# Swapping residues in a nanobody against a phage protein

The target, a phage protein: MNNQHEAIEKATDNQITIAMRPVYIITGANRAYLSERSALNKLANILTEREFHKEGIETNYEGEQCELENGTVAFKRGEPTEHFMDRKEAKLTELQERLKQERNIEQLQKEYAKAVAKYDDAEKEADRLYYELNNALNNK

The starting nanobody, numbered sequentially like the target: QVQLVESGGGLVQPGGRLRLSCAASGFSVDDADMQWYRQSPGTERELVAAINGDSGLPDYGDSVKGRFTISRDNAKTTVYLEMNSLKPEDTATYYCSARWGSWDYWGRGTQVTVSS

Predicted complex (target, then binder):
């Protein structure tokens, strides 16, 4: 499929290019992610934030607040707390282990299917040879 | 300059409906994490709904699932919250929130009161 590509690529001497590729979509996140690692890290953050909200625990140190001239309040978040980061890293590890387990299952399913196919082929070959052997024995 | 303006709040009877709007300017709503929060006096603010900018997929707080719907109109730079089957416990000030860059932005809020 050709990309529809062209003004931005030309204007930037192909320093910007357009590509079609699979991306990771995460419930609760604004962005699609380009790598599995970044997607899992973001999901771990989201899930941990939800846990902390349910438990009533602050996720970040105190931030900075200002009111803009138009009445909108802007808030710069403080750094995540160490408690939050520890639990988020534990959640990330849990997600990575679950993915490893799912991949192992997928690999075993592929290997099992291949083994079944080999068994079926061997059975068919044995049947063919049995028939040929019987024919040869009967014509002695 | 970033601005968030909520509208559509009001007084409604239990079982009623309301539609809140959050008009955003100074950024594209599909570039930000857009959310609705609510807060009653004496309580912590509570996430009500969020919408994924890239996919448009929604997420909801447990207390409003099945009753509220978040949506977005990129051309109007507006996020909506459709509220159905309203209950007295939905009474709160509802805030539109945007996380864009390293900042969280909050509108002034719109009051929703559900009462007989």
């Amino acid at each position: 499929m050709n990309n529809q590509h062209e003004a931005i690529e030309k204007a930037t001497d192909n320093q910007i290019t357009i590509a079609m590729r699979p991306v990771y979509i995460i419930t609760g996140a604004n962005r699609a992610y380009l790598s599995e690692r970044s997607a899992l890290n973001k999901l771990a953050n989201i899930l941990t934030e939800r846990e902390f909200h349910k438990e009533g625990i602050e996720t970040n140190y105190e931030g900075e607040q200002c009111e803009l001239e138009n009445g909108t309040v802007a808030f710069k978040r403080g750094e995540p707390t160490e408690h939050f980061m520890d639990r988020k890293e534990a959640k990330l590890t849990e997600l990575q282990e679950r993915l490893k387990q799912e991949r192992n299952i997928e690999q075993l399913q592929k290997e099992y299917a291949k083994a079944v196919a080999k068994y079926d082929d061997a059975e068919k070959e044995a049947d063919r040879l049995y028939y040929e052997l019987n024919n040869a024995l009967n014509n002695k | 300059q970033v601005q968030l303006v909520e509208s559509g709040g009001g007084l409604v009877q239990p079982g009623g409906r309301l539609r809140l709007s959050c008009a955003a300017s100074g950024f594209s709503v599909d570039d930000a994490d857009m959310q609705w929060y609510r807060q009653s006096p004496g309580t912590e603010r509570e996430l009500v709904a969020a919408i994924n900018g890239d996919s448009g997929l929604p997420d909801y707080g447990d207390s409003v699932k099945g009753r509220f719907t978040i949506s977005r109109d990129n051309a109007k730079t507006t996020v909506y919250l459709e509220m159905n089957s309203l209950k007295p416990e939905d009474t709160a000030t509802y805030y539109c929130s945007a996380r864009w860059g390293s900042w969280d932005y909050w509108g002034r809020g719109t009051q929703v009161t559900v009462s007989s």

All structures and binding changes here are computed predictions, not measurements.

## Mutant 1: N52Q, L57V, S102E

With N52Q, L57V and S102E, predicted affinity falls below that of the starting design, our reference. In that design, CDR2 residue N52 hydrogen-bonds to the backbone of target A29 and rests against N30, while binder L57 and S102 only graze the target. The mutant cannot be placed reliably, so contacts do not explain the loss.

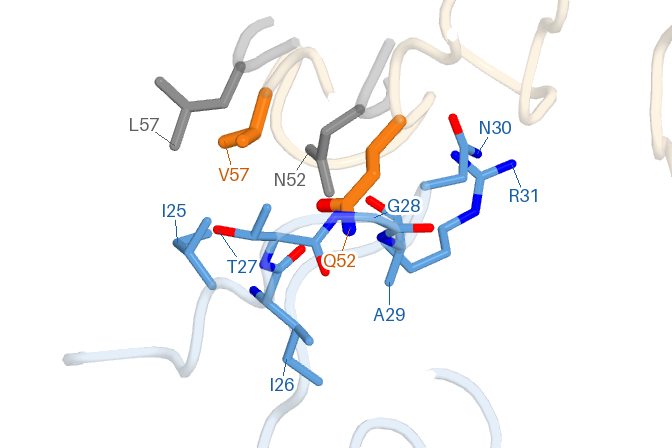
N52Q and L57V overlaid on the earlier pose near target I25 to R31, with old side chains gray, new ones orange and target residues blue. Dashes in these pictures mark polar contacts in a single prediction; the text counts only contacts that most of the models share.

## Mutant 2: D59E, S102R

Binding-wise, the D59E, S102R mutant is predicted to be about unchanged, so the reference stays. In CDR3, R102 gains hydrogen bonds to target R77 and a salt bridge to E79, but sits near the positive K76. Attraction and repulsion may cancel. Binder position 59 remains marginal.

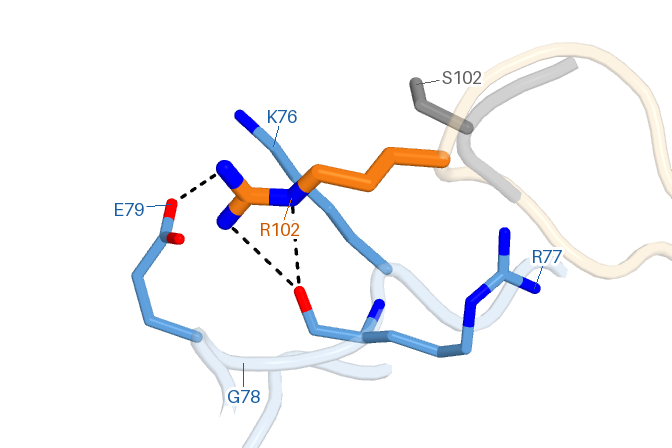
S102R beside target K76, R77 and E79.

## Mutant 3: N52L, D104L

When N52L and D104L enter the reference, modelled binding weakens, and both are dropped. Leucine can make neither N52's side-chain hydrogen bond to target A29 nor D104's salt bridge to target R77. Either loss could matter, but the mutant's pose is too uncertain to tell.

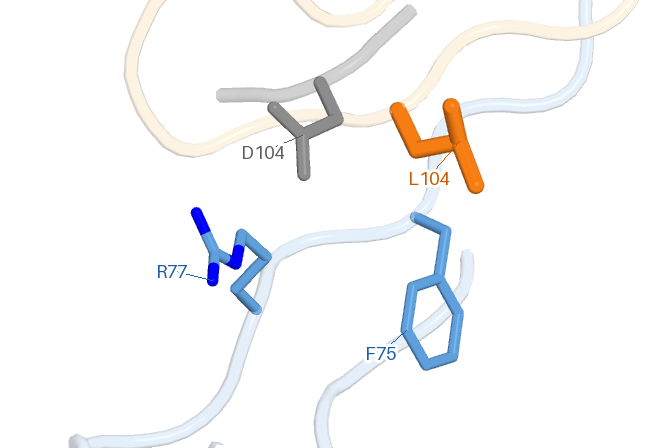
D104L beside target F75 and R77.

## Mutant 4: D33V, N52Q, Y105F

With D33V, N52Q and Y105F, the binder is predicted to bind more tightly, and this becomes the reference. V33 in CDR1 and Q52 still lie against target N30, though the bond to A29 goes. F105 keeps target A74 but loses T72. Elsewhere, binder L57 settles against N30 and R31, and binder G101 bonds to R77. These additions may help, but no single swap can be credited.

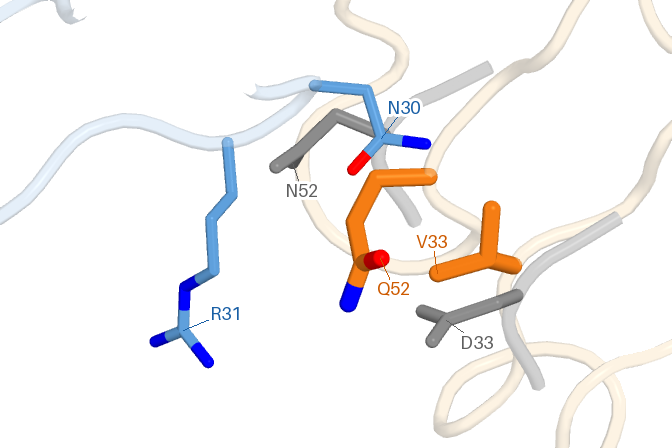
N52Q and D33V near target N30 and R31, with the old binder overlaid on the new pose.

## Mutant 5: S55K, S102E

Here is the prediction for S55K with S102E: binding is up by a large margin, making this the reference. E102 keeps serine's backbone bond to target R77 and adds a salt bridge to K76, a natural partner for an acid. K55 gives up serine's bond to target N30 and finds no lasting replacement.

The pose also shifts: binder Q35 and L47 reach the target helix at H53, with L47 also meeting K54. The gain may reflect both the charge pair and this reseating. S102E also appeared in mutant 1, so context evidently matters.

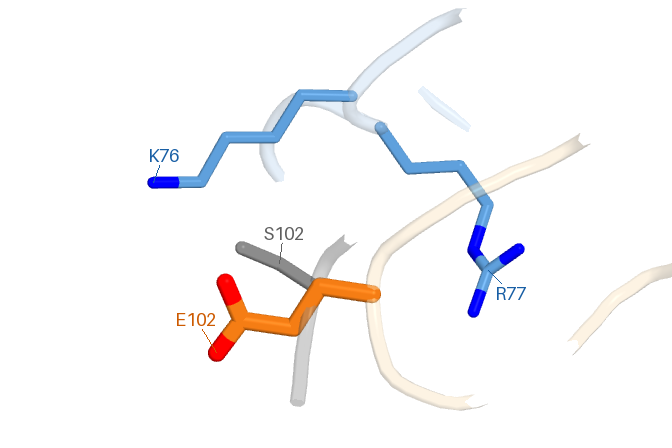
S102E beside target K76 and R77.

## Mutant 6: V33D, D59N, R99T

The V33D, D59N, R99T mutant is expected to bind far less strongly than the reference and is discarded. In the reference, binder D59 forms salt bridges with target R50 and K54, while binder R99 pairs with E49 and hydrogen-bonds to H53 and T59. The swaps remove both charges and put an acid near target E49. That plausibly disrupts the pairing, though no dependable pose emerges.

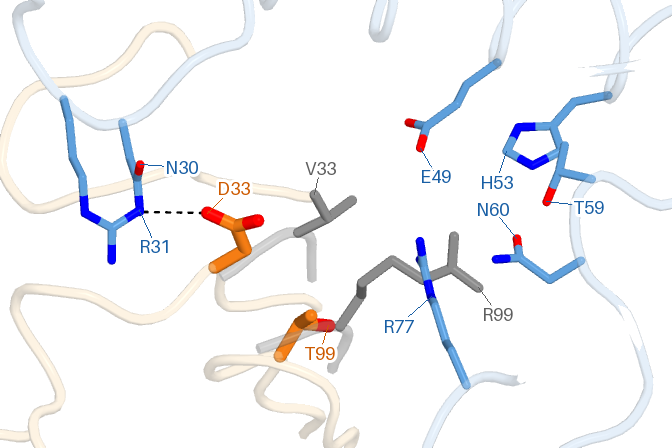
R99T and V33D with target N30, E49, H53, T59 and R77.

## Mutant 7: Q52M, D54Q

With Q52M and D54Q, affinity will probably drop sharply, so neither is kept. Methionine lacks the amide through which Q52 bonds to the backbone of target G28, and it loses steady contact. Q54 only brushes target A29 and N30, where D54 made a backbone bond and close contact. CDR2 seems to lose its hold on this loop.

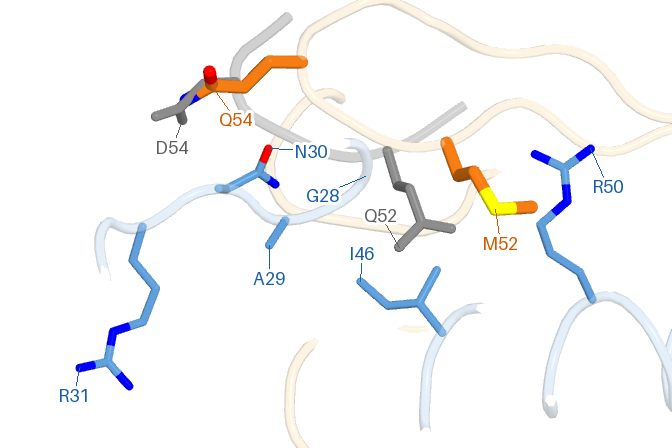
Q52M and D54Q beside target G28, A29 and N30.

## Mutant 8: P58R, R99S, E102S

Binding-wise, the P58R, R99S, E102S mutant is predicted to be severely impaired, and the reference stands. S99 is too short to keep arginine's links to target E49, H53 and T59. S102 retains only a hydrogen bond to target K76 in place of the salt bridge, and R58 finds no partner. Binder Q35 and L47 also leave the helix, suggesting the charge pairs help seat it.

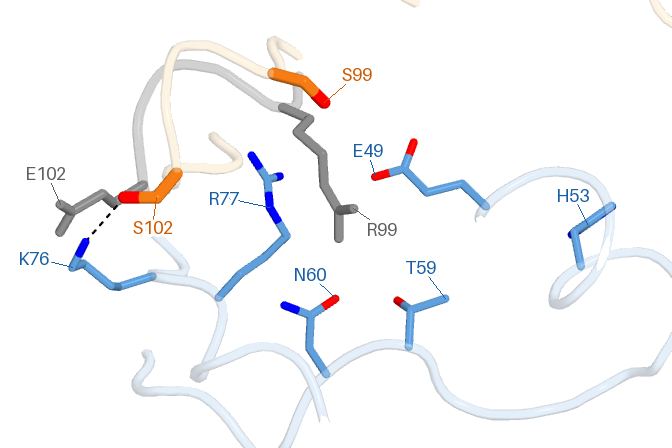
R99S and E102S with target E49, H53, T59, K76 and R77.

## Mutant 9: D59E, R99L, F105Y

When D59E, R99L and F105Y enter the reference, predicted binding weakens greatly, and the set is rejected. E59 keeps its charge and Y105 its ring, whereas leucine cannot replace R99's salt bridge to target E49. That makes R99L the likeliest cause, but there is no trustworthy pose to check.

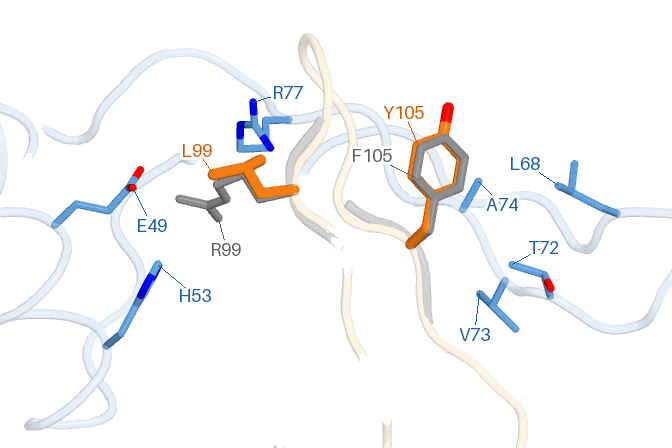
F105Y and R99L overlaid on the earlier pose near target E49, H53, T72 and A74.

## Mutant 10: D30T, L57P

With D30T and L57P, the modelled binder holds about as tightly, and the reference is retained. Position 30 loses its backbone bond to target N30, and P57 gives up leucine's snug fit against target T27 and G28. Binder D54 also loses its contacts, while R99 moves against target H53. Some contacts with this target loop therefore look dispensable.

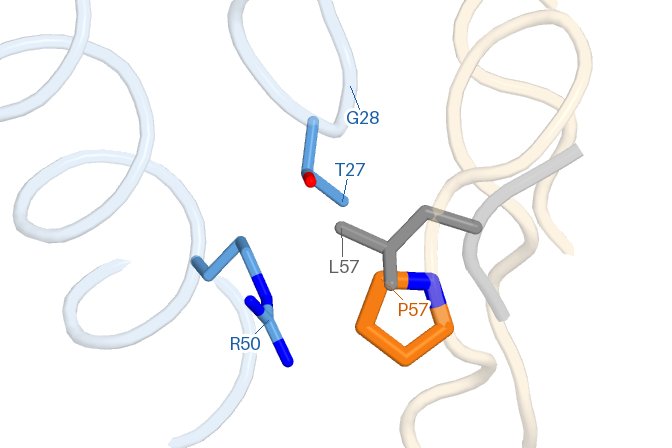
L57P beside target T27, G28 and R50.

## Mutant 11: D59W, R99A, E102G

The prediction for D59W, R99A and E102G is that binding is far down, so none carries forward. Together they remove the binder charges that pair with target R50, K54, E49 and K76, and add a bulky ring at 59. No convincing pose results, and their separate effects are unknown.

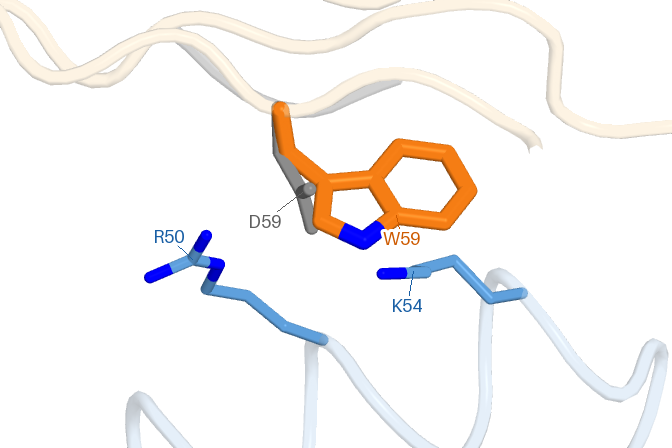
D59W overlaid on the earlier pose beside target R50 and K54.

## Mutant 12: D31Y, D104L

The D31Y, D104L mutant is expected to bind much less strongly than the reference and is set aside. Binder D31 had hydrogen-bonded to target N30. D104 had joined a backbone bond to target F75 with a salt bridge to R77. The pose is unresolved, but a second loss involving D104L suggests the acid matters.

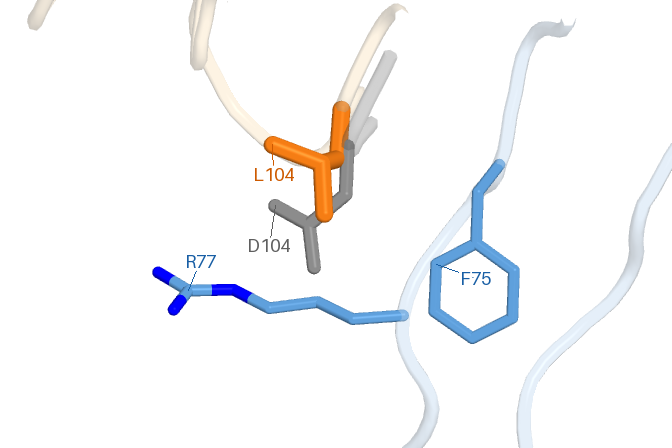
D104L next to target F75 and R77.

## Mutant 13: D30N, F105T

With D30N and F105T, affinity will probably fall steeply, leaving the reference in place. F105 had covered target T72 and A74, whereas the smaller threonine hardly reaches A74. Binder residues 2 to 4 also lose their contacts with target N70 and T72, so the ring may brace this edge. Binder residue 30 loses a bond too, though mutant 10 tolerated that.

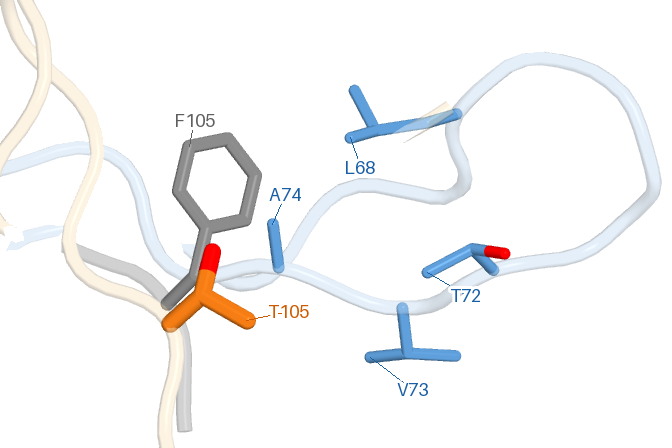
F105T beside target L68, T72 and A74.

## Mutant 14: P58A, F105Y

Binding-wise, the P58A, F105Y mutant is predicted to be improved, and it becomes the reference. The restored Y105 covers target T72 and A74 just as phenylalanine did, and A58 makes no stable contact. Binder L57 gains target R50 and binder W103 gains C66, while Q52 loses its bond to G28. Removing proline may let CDR2 adjust, but the contacts offer no clear explanation.

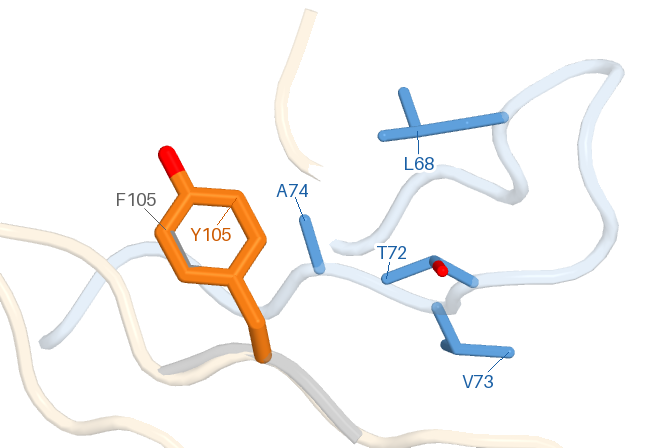
F105Y beside target L68, T72 and A74.

## Mutant 15: D54E, R99Q, D104L

When D54E, R99Q and D104L enter the reference, modelled binding weakens markedly, and they are not adopted. E54 preserves aspartate's contacts. Q99 hydrogen-bonds to target E49 and R77 but loses the salt bridge and the bonds to H53 and T59. L104 keeps the backbone bond to target F75 but cannot pair with R77's charge. The two missing salt bridges are the likely cost.

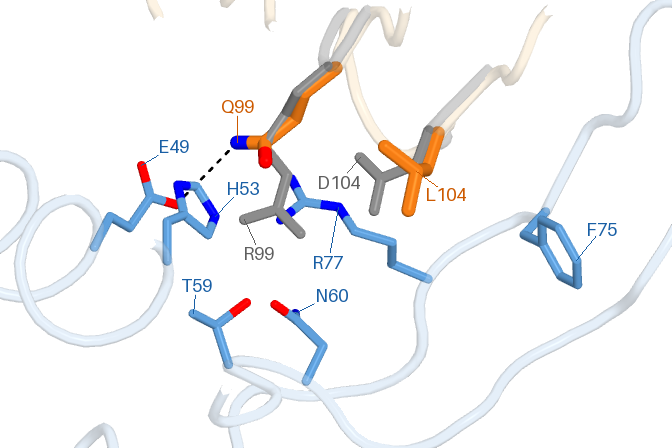
R99Q and D104L with target E49, H53, T59, F75 and R77.

## What this target wants

The best design is mutant 14, predicted to bind far better than the start. It carries D33V, N52Q, S55K, P58A and S102E.

Final sequence: QVQLVESGGGLVQPGGRLRLSCAASGFSVDDAVMQWYRQSPGTERELVAAIQGDKGLADYGDSVKGRFTISRDNAKTTVYLEMNSLKPEDTATYYCSARWGEWDYWGRGTQVTVSS

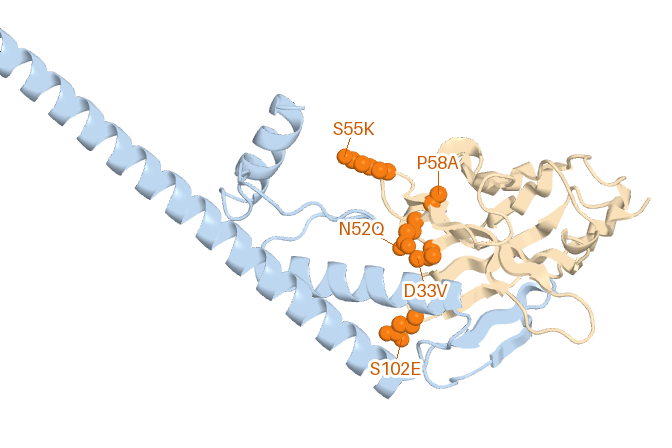
The final complex, with the target pale blue, the binder pale orange and side chains that differ from the start as orange spheres.

The predictions favor matched charges: arginine at binder 99 for target E49, and acids at binder 59, 102 and 104 for target R50, K76 and R77. Every mutant replacing R99 or D104 fared worse, although always alongside other swaps.

They also favor an aromatic ring, tyrosine or phenylalanine, at binder 105 over target T72 and A74. Beside it, binder W103 lies across the target strand, and backbone bonds from binder 4, 104 and 106 secure that strand. Binder Q35 and L47 meet the helix at H53. Against the target's G28 to N30 loop, the predictions favor keeping the polar Q52 and D54, while binder 30 and 57 appear more forgiving.

The swaps to avoid, by these predictions, are those that neutralize the paired charges, shrink the ring at 105, or replace Q52 and D54 together.